User: The target is an Ecp2 effector protein domain-containing protein from the fungus Monosporascus. Where does this antibody Fv meet it?

Target: MQFSTLLATVMAVAAGANAVAVGTRQEALATLQAYNFSTCDVDAVLTVDITDFDCHDFEQSYGNAQAALANPEANCMLTLYSERGCNGEIYWAKPGTCPANIDGIARWSYALTCAE

Starting Fv: VH: EVQLVESGGGLVQPGGSLKLSCAASGFTSDYTNVNWVRQAPGKGLEWVARIISDGSDTDTYYADSVKDRFTISRDDSKNTAYLQMNNLKTEDTAVYYCARGTEDRYYSFAYWGQGTLVTVSS VL: QTVVTQEPSLTVSPGGTVTLTCGSSTGAVTNAYVVNWVQQKPGQAPRGLIGSTNKRFSGTPARFSGSLLGGKAALTLSGVQPEDEAEYYCLLEWMQLAVFGGGTKLTVL

Predicted complex (target, then binder):
């Protein structure tokens, strides 16, 4: 009957909403793409979601990285470090664009840095 | 030998304008990180503005106290940075220093000039 | 507006050890900040001592060391000399903006 079909549709949507909610419990704050060279002319070789403001090590070094913010209005930068554990030389990368002329220093760790 | 020389300071009335220069020598890299820092008489240091360039991309940053009144710029051909100061106020009275980072980027405030005095007084 | 706080004055005997601290009104000073230390003697232009939190600039004596300590930046002088009598400023950089502390006047007796 129409009500049973509607209820099944609502149940399926509700179940899908529960699955989506589970899949979004740690919603990405940004998506990071990393590149082997100091430019972004070649496709990214790493794509990861950033879900917190903690320090994260790369498994290898990269020549460049960029981030796209989930909220483009947030006052954030992608912070790139020359050493693991968010140490060494710091580069604050503007989100939404490929960092220009990042100097060729290998990047070993990152964090999302946001103003309050 | 690295040298930074500020110039363009002087006496100006409130609401007036001045343009300061910071001429640099002894640097060979395309990377530029220049900051203006001021010191009011008998007071501490106050960061004013920053210009960062690596030969192709240039970014500028300002302290809230000078935003929309001051503009930092540079001329690569002269290895010189500038601070255009408009709508000057008596609280802008200070010695203005330029400070420059090292080519390896580890030190943003390594080199300092001797300063140029700006006096805003009626 | 971020306020960066330093001890207004400290006194140390020659040969002694002193630690200057640098705190932020926004919270702990972490490795998301770039910490710089600058020395200024009376009537002179400032002089860079330390950048990148703990890296001594060329010509900075080895008795100066920078660190993060207890949620603050710290400048430690070990084996203080009479010529170390000066005002010391910390400068915190964060997302390309910079804020100076109020300065610490170090007296060497």
């Amino acid at each position: 009957m129409q009500f049973s079909t509607l209820l099944a549709t609502v149940m399926a949507v509700a179940a899908g909403a529960n699955a989506v909610a589970v899949g979004t419990r740690q919603e990405a704050l940004a998506t990071l793409q990393a590149y082997n060279f100091s430019t972004c002319d070649v496709d990214a070789v790493l794509t990861v979601d950033i879900t917190d403001f903690d320090c994260h090590d790369f498994e290898q070094s990269y020549g460049n990285a960029q981030a796209a913010l989930a909220n483009p209005e947030a006052n954030c930068m992608l912070t790139l470090y020359s050493e693991r554990g968010c140490n060494g030389e710091i580069y604050w990368a503007k989100p939404g664009t490929c960092p220009a002329n990042i100097d060729g220093i290998a990047r070993w760790s990152y964090a999302l840095t946001c103003a309050e | 030998e690295v040298q930074l020389v500020e110039s363009g300071g002087g006496l100006v009335q409130p609401g007036g304008s001045l343009k300061l220069s910071c001429a640099a020598s002894g640097f060979t890299s395309d990377y530029t990180n220049v900051n203006w820092v001021r010191q009011a008489p008998g007071k501490g240091l106050e960061w004013v503005a920053r210009i960062i360039s690596d030969g192709s991309d240039t970014d500028t940053y300002y302290a809230d106290s000078v935003k929309d009144r001051f503009t930092i710029s540079r001329d690569d051909s002269k290895n010189t940075a500038y601070l255009q100061m408009n709508n000057l106020k008596t609280e802008d009275t200070a010695v203005y220093y330029c400070a420059r980072g090292t080519e390896d980027r580890y030190y943003s405030f390594a080199y300092w000039g001797q300063g140029t005095l700006v006096t805003v007084s009626s | 507006q971020t306020v960066v706080t330093q001890e207004p004055s400290l006194t140390v005997s020659p040969g002694g050890t002193v630690t200057l601290t640098c705190g932020s009104s926004t919270g702990a000073v972490t490795n998301a900040y770039v910490v710089n230390w600058v020395q200024q003697k009376p009537g002179q232009a400032p002089r860079g001592l330390i950048g990148s939190t703990n890296k001594r600039f060329s010509g900075t004596p080895a008795r100066f060391s920078g660190s993060l300590l207890g949620g603050k930046a710290a400048l430690t002088l070990s084996g203080v000399q009479p010529e170390d009598e000066a005002e010391y400023y910390c400068l915190l950089e964060w997302m390309q903006l910079a804020v100076f502390g109020g300065g610490t006047k170090l007296t060497v007796l």

Model: The site centres on a strand carrying Ile90 and Trp92, with neighbouring strands and loops. All structures and binding effects here are computed predictions, not measurements. H: and L: mark the binder's heavy and light chains, unprefixed residues are the target's, and numbering is sequential along each chain.

User: Do H:Ser53Asp and L:Gln96Pro strengthen the hold on the target?

Model: H:Ser53 makes no lasting contact, while L:Gln96 rests on Trp92. Predicted binding gets weaker, so the starting Fv remains the current lead. The mutant has no reliable placement; proline may distort its loop, but either replacement could be responsible.

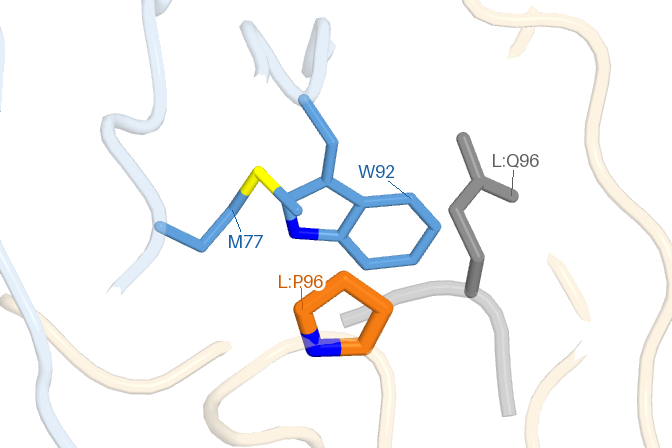
L:Gln96Pro, old side chain gray and new orange, with target Met77 and Trp92 in blue. Throughout, dashed lines are the polar contacts of just the one model drawn; the description keeps to bonds found in a majority of the models.

User: What happens to binding with H:Arg50Gly and H:Arg105Lys?

Model: H:Arg50 has no regular target partner; H:Arg105 lies against Glu89 and salt-bridges Asp103. Predicted binding decreases sharply, leaving the contacts uncertain. Lysine keeps the charge, whereas glycine removes a whole side chain that might support the binder's loops.

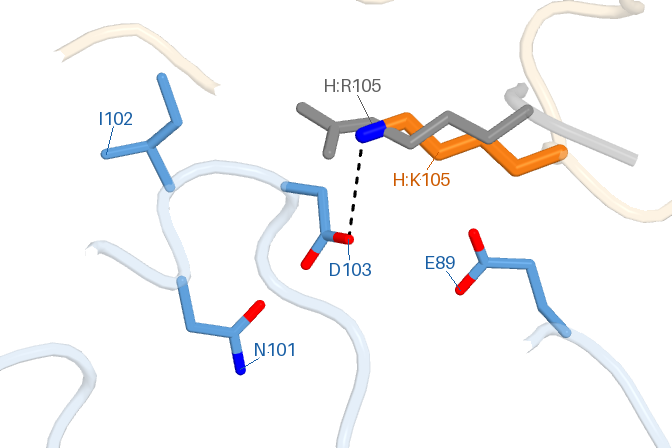
H:Arg105Lys with Glu89 and Asp103.

User: Would you expect L:Trp94Phe and L:Met95Pro to destabilise the complex?

Model: L:Trp94 covers Thr113, Cys114 and Ala115, and L:Met95 nestles against Asn75, Cys76, Met77, Thr113 and Cys114. Yes, destabilisation is predicted. No dependable arrangement emerges, but two smaller side chains could leave this patch poorly filled.

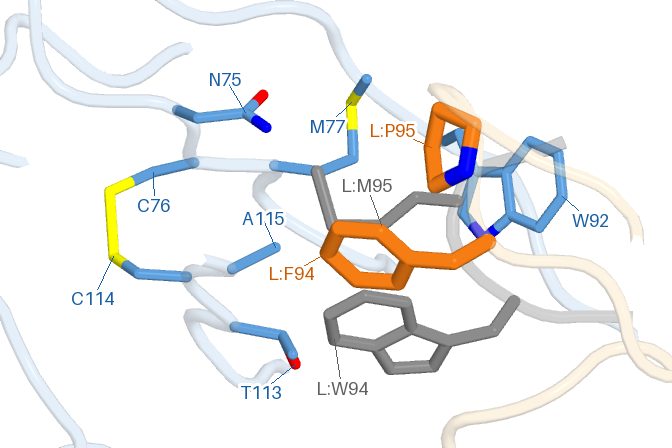
L:Trp94Phe and L:Met95Pro with Met77, Thr113 and Cys114.

User: Tell me what L:Ala32Gly, L:Met95Phe and L:Gln96Met do to affinity.

Model: L:Ala32 grazes Tyr81 and Trp92, L:Met95 fills the Met77 patch, and L:Gln96 meets Trp92. Together the replacements greatly lower predicted affinity. The mutant's position is unresolved, and the three effects cannot be separated.

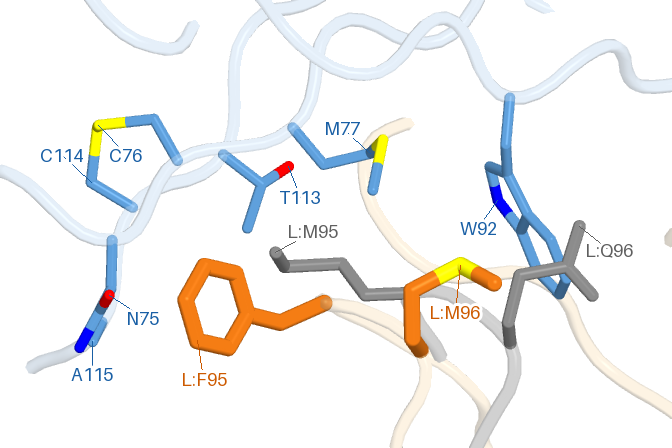
L:Met95Phe and L:Gln96Met with Met77 and Trp92.

User: Do H:Asp59Arg and L:Met95Val tighten the grip?

Model: H:Asp59 forms a salt bridge with Lys94, and L:Met95 reaches Cys76 and Cys114. No, modelled binding gets much weaker, with no trustworthy pose. Arginine could repel Lys94, and short, branched valine may lack methionine's reach.

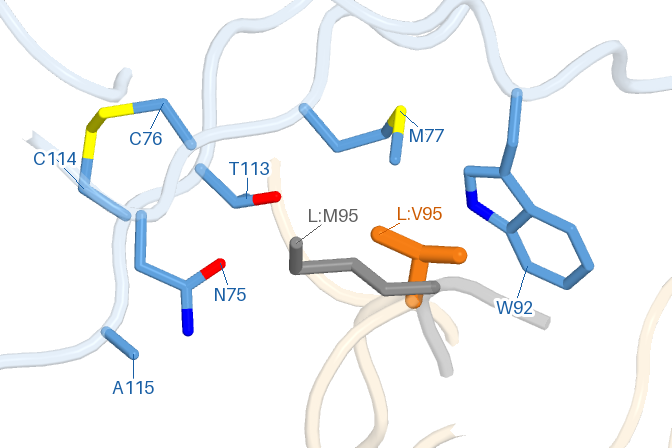
L:Met95Val with Cys76, Met77 and Cys114.

User: If H:Asp59Lys and H:Tyr106Asn go in, what happens to binding?

Model: H:Asp59 pairs with Lys94; H:Tyr106 hydrogen-bonds to Ser82 and leans on Gly88 and Glu89. Computed binding falls steeply. The new contacts are unclear, but a positive charge again replaces Lys94's partner, and losing the aromatic ring may cost packing.

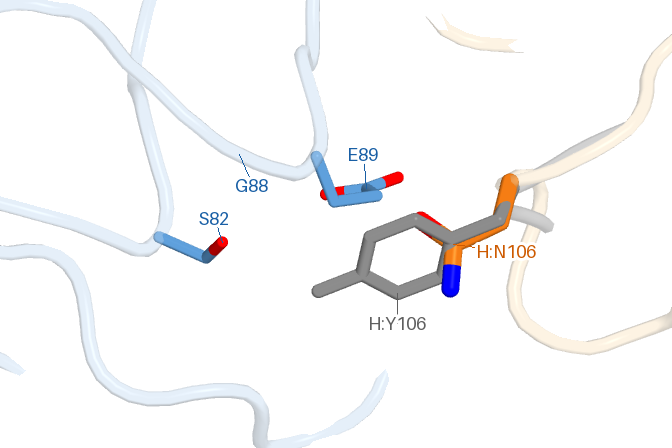
H:Tyr106Asn, laid onto the earlier design's pose, with Ser82, Gly88 and Glu89.

User: Would L:Thr53Asn, L:Lys55Asn and L:Met95Phe destabilise the complex?

Model: Of these, only L:Met95 consistently touches the target, around Met77. Yes, strong destabilisation is expected. The model cannot place this mutant reliably; phenylalanine is the natural suspect, though the others could act indirectly.

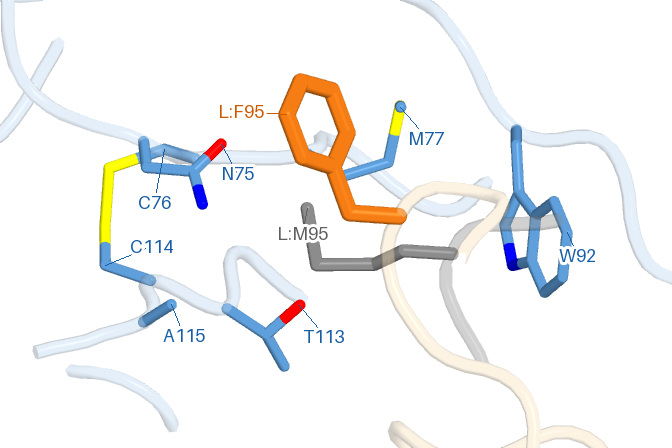
L:Met95Phe with Asn75, Cys76 and Met77.

User: What do L:Asn31Tyr and L:Met95Phe do to affinity?

Model: L:Asn31 makes backbone-mediated hydrogen bonds with Tyr81 and Gly85 and touches Cys86, while L:Met95 sits against Met77. Predicted affinity drops greatly. No clear structure explains why, though replacing L:Met95 is a recurring feature of the losses.

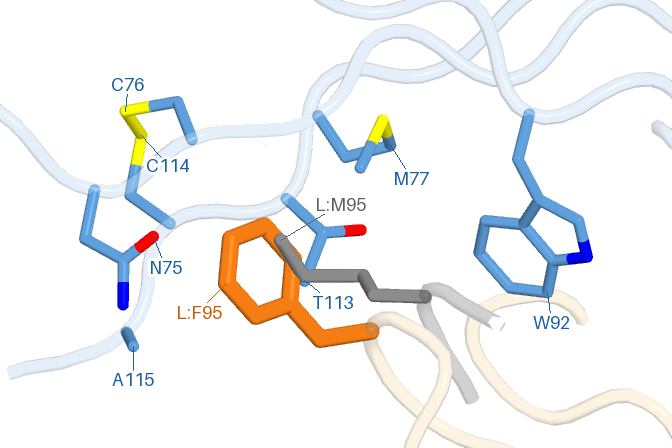
L:Met95Phe with Met77 and Thr113.

User: Does pairing H:Tyr106Arg with L:Met95Phe strengthen binding?

Model: H:Tyr106 contacts Ser82, Gly88 and Glu89, and L:Met95 the Met77 patch. No, predicted binding is far weaker, and the geometry is uncertain. Any attraction between arginine and Glu89 apparently fails to offset what is lost.

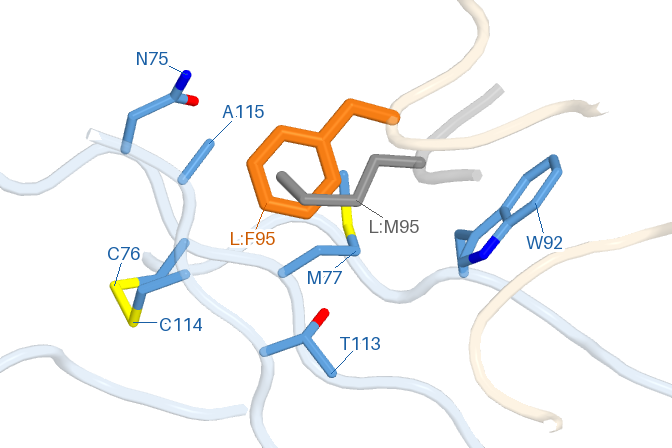
L:Met95Phe with Cys76 and Cys114.

User: What happens to binding with H:Ser53Asp and H:Asp54Met?

Model: H:Ser53 lacks a consistent contact, and H:Asp54 rests on Asn101. Predicted binding increases, making this the current lead. H:Asp53 brushes Tyr91 and Asn101, while H:Met54 lies against Ala93 and Lys94. H:Tyr31 picks up Asn101, and H:Arg105 loses its Asp103 salt bridge. Methionine's nonpolar packing may help, though its share isn't isolated.

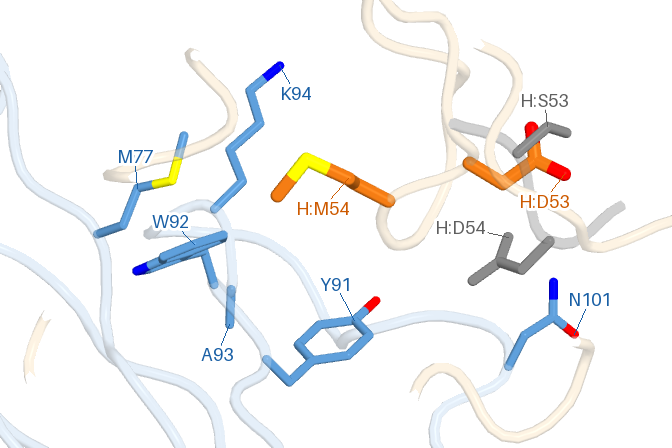
H:Ser53Asp and H:Asp54Met with Tyr91, Ala93, Lys94 and Asn101, the old binder laid onto the new pose.

User: Would H:Gly55Ser and L:Met95Tyr destabilise this new complex?

Model: H:Gly55 skims the loop from Thr97 to Ala100, and L:Met95 still fills its patch. Yes, the modelled complex is much less stable, with no settled orientation. A rigid ring may fit poorly where methionine can bend.

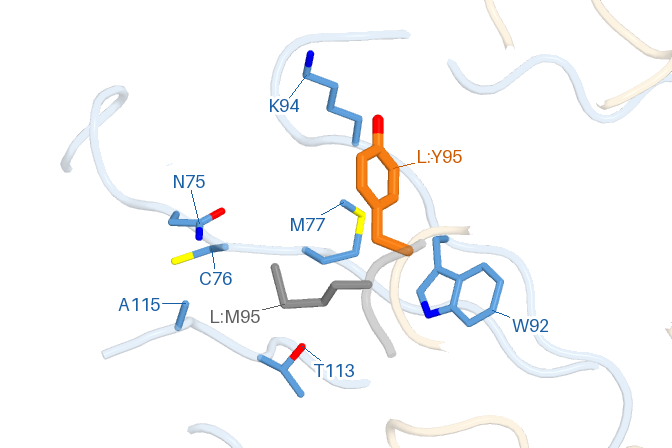
L:Met95Tyr with Met77, Trp92 and Thr113.

User: Tell me what L:Asn31Ala and L:Met95Phe do to affinity.

Model: In the current lead, L:Asn31 hydrogen-bonds with Tyr81, Gly85 and Cys86; L:Met95 keeps its usual neighbours. Expected affinity is much lower. Contacts cannot be assigned, but alanine offers no side-chain hydrogen bonds, and phenylalanine remains suspect.

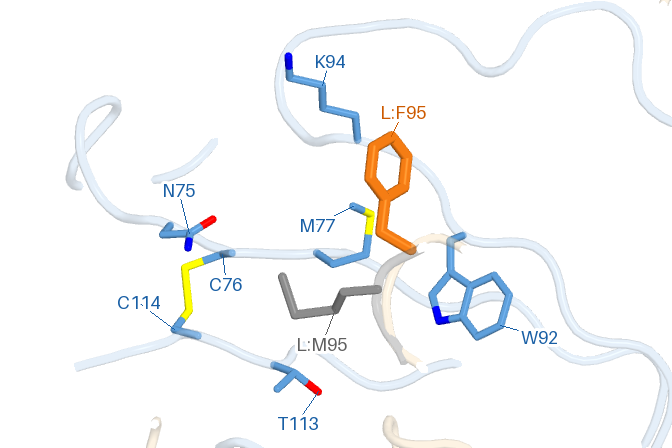
L:Met95Phe with Met77, Trp92 and Lys94.

User: Do H:Asp53Asn, L:Trp94His and L:Gln96Pro strengthen the hold?

Model: H:Asp53 grazes Tyr91 and Asn101, L:Trp94 covers Thr113 to Ala115, and L:Gln96 meets Trp92. No, predicted binding gets weaker. The binder shifts: H:Asn53 has no stable partner, L:His94 only brushes Thr113, and L:Pro96 sits against Asn75, Cys76 and Met77. Losing tryptophan's broad surface may outweigh the new packing.

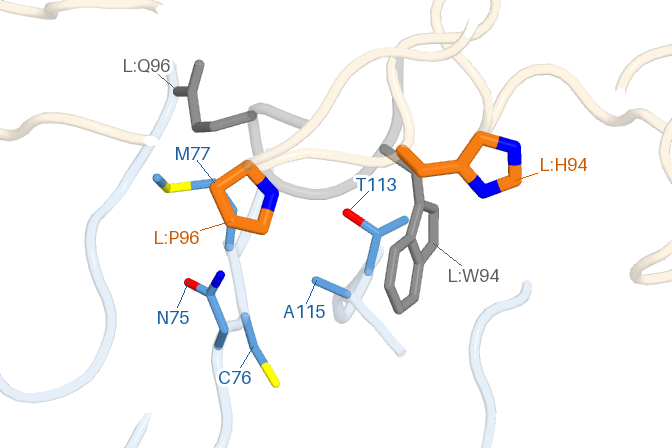
L:Trp94His and L:Gln96Pro with Met77 and Thr113, the old binder laid onto the new pose.

User: What happens if L:Asn31Tyr and L:Met95Phe go into the current lead?

Model: L:Asn31 engages Tyr81, Gly85 and Cys86, and L:Met95 the Met77 patch. Predicted binding decreases sharply, as in the starting Fv. Without a credible pose, contacts cannot say which replacement matters.

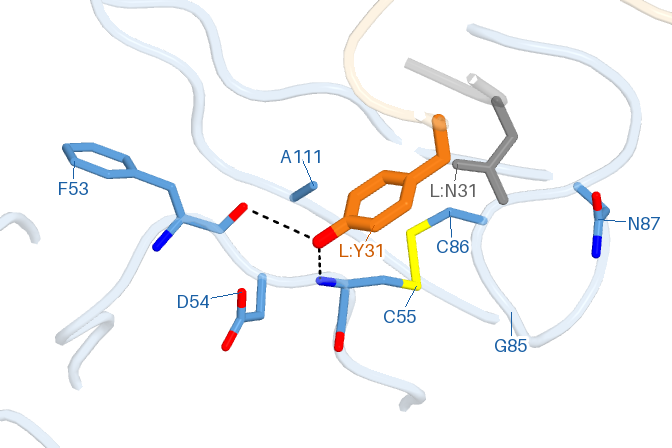
L:Asn31Tyr with Cys55, Gly85 and Cys86.

User: Would you expect H:Ser108Ala and L:Asn31Tyr to destabilise the complex?

Model: H:Ser108 makes no persistent contact, and L:Asn31 has those same hydrogen bonds. No, stabilisation is predicted, and this becomes the current lead. In a shifted pose, L:Tyr31 keeps the Tyr81 bond, hydrogen-bonds to Cys55's backbone and presses against Cys55, Cys86 and Ala111. H:Ala108 gains no partner. The ring's wider reach may help, and its acceptance here points to L:Met95Phe as the previous mutant's problem.

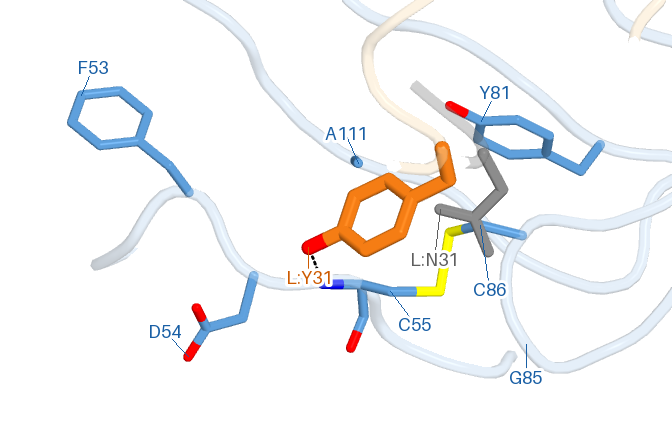
L:Asn31Tyr with Cys55, Tyr81, Cys86 and Ala111.

User: What do H:Gly55Met, H:Arg105Ser and L:Tyr31Asn do to affinity?

Model: H:Gly55 skims Cys98 to Ala100, H:Arg105 hydrogen-bonds to Tyr91 and Asn101's backbone, and L:Tyr31 has the contacts just described. The replacements raise predicted affinity, so this mutant becomes the current lead. The binder moves again: H:Met55 rests on Ala100, H:Ser105 hydrogen-bonds to Glu89, and L:Asn31 bonds to Asn87 and Cys86's backbone. H:Tyr107 gains packing against Ile90 and Tyr91, while H:Asp57 loses a salt bridge with Lys94. The smaller serine may let its loop settle onto the strand, but no replacement can be credited alone.

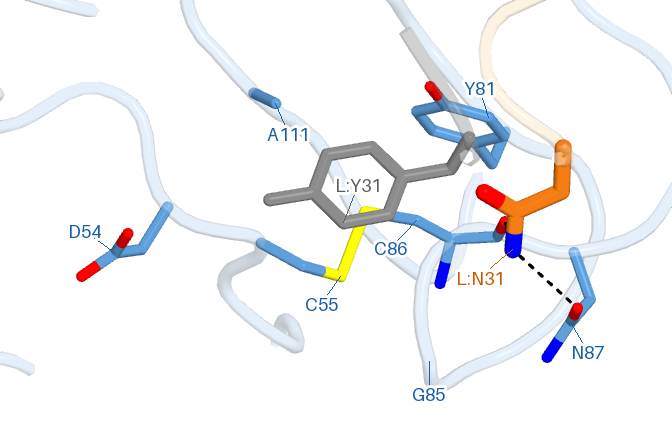
L:Tyr31Asn with Cys55, Cys86 and Asn87.

User: Which design ranks best overall?

Model: That mutant, whose predicted binding is far better than the starting Fv's. It carries H:Ser53Asp, H:Asp54Met, H:Gly55Met, H:Arg105Ser and H:Ser108Ala, with L:Asn31 restored, and its interface is modelled with confidence.

Final Fv: VH: EVQLVESGGGLVQPGGSLKLSCAASGFTSDYTNVNWVRQAPGKGLEWVARIIDMMSDTDTYYADSVKDRFTISRDDSKNTAYLQMNNLKTEDTAVYYCARGTEDSYYAFAYWGQGTLVTVSS VL: QTVVTQEPSLTVSPGGTVTLTCGSSTGAVTNAYVVNWVQQKPGQAPRGLIGSTNKRFSGTPARFSGSLLGGKAALTLSGVQPEDEAEYYCLLEWMQLAVFGGGTKLTVL

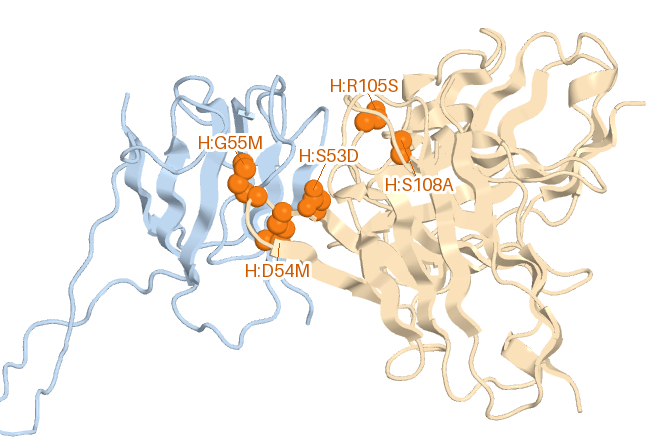
The whole final complex, target pale blue and binder pale orange, with side chains that differ from the start as orange spheres.

User: So what does this target want from a binder?

Model: On the light chain, the predictions favour a flexible, nonpolar side chain, L:Met95, in the patch around Met77 and Cys114. Beside it, the broad aromatic L:Trp94 covers Thr113 to Ala115. The hydrophobic stretch from Ile90 to Trp92 takes packing from H:Tyr107, L:Val34 and L:Gln96, and both the tyrosine and the glutamine hydrogen-bond to Trp92's backbone.

Around that core, they favour complementary polar partners: acidic H:Asp59 for Lys94, and basic L:Lys55 plus the small hydroxyls of H:Ser105 and L:Ser52 for Glu89. H:Met54 and H:Met55 add nonpolar contact along the loop from Lys94 to Ala100, and H:Tyr31 and H:Tyr106 lay rings against Asn101. Near Cys86, either L:Asn31 or L:Tyr31 is accommodated.

The predictions argue against a ring, valine or proline in place of L:Met95, a positive charge replacing H:Asp59, a smaller ring replacing L:Trp94, and proline replacing L:Gln96. Each appears only alongside other replacements, so these are inferences, best supported for L:Met95.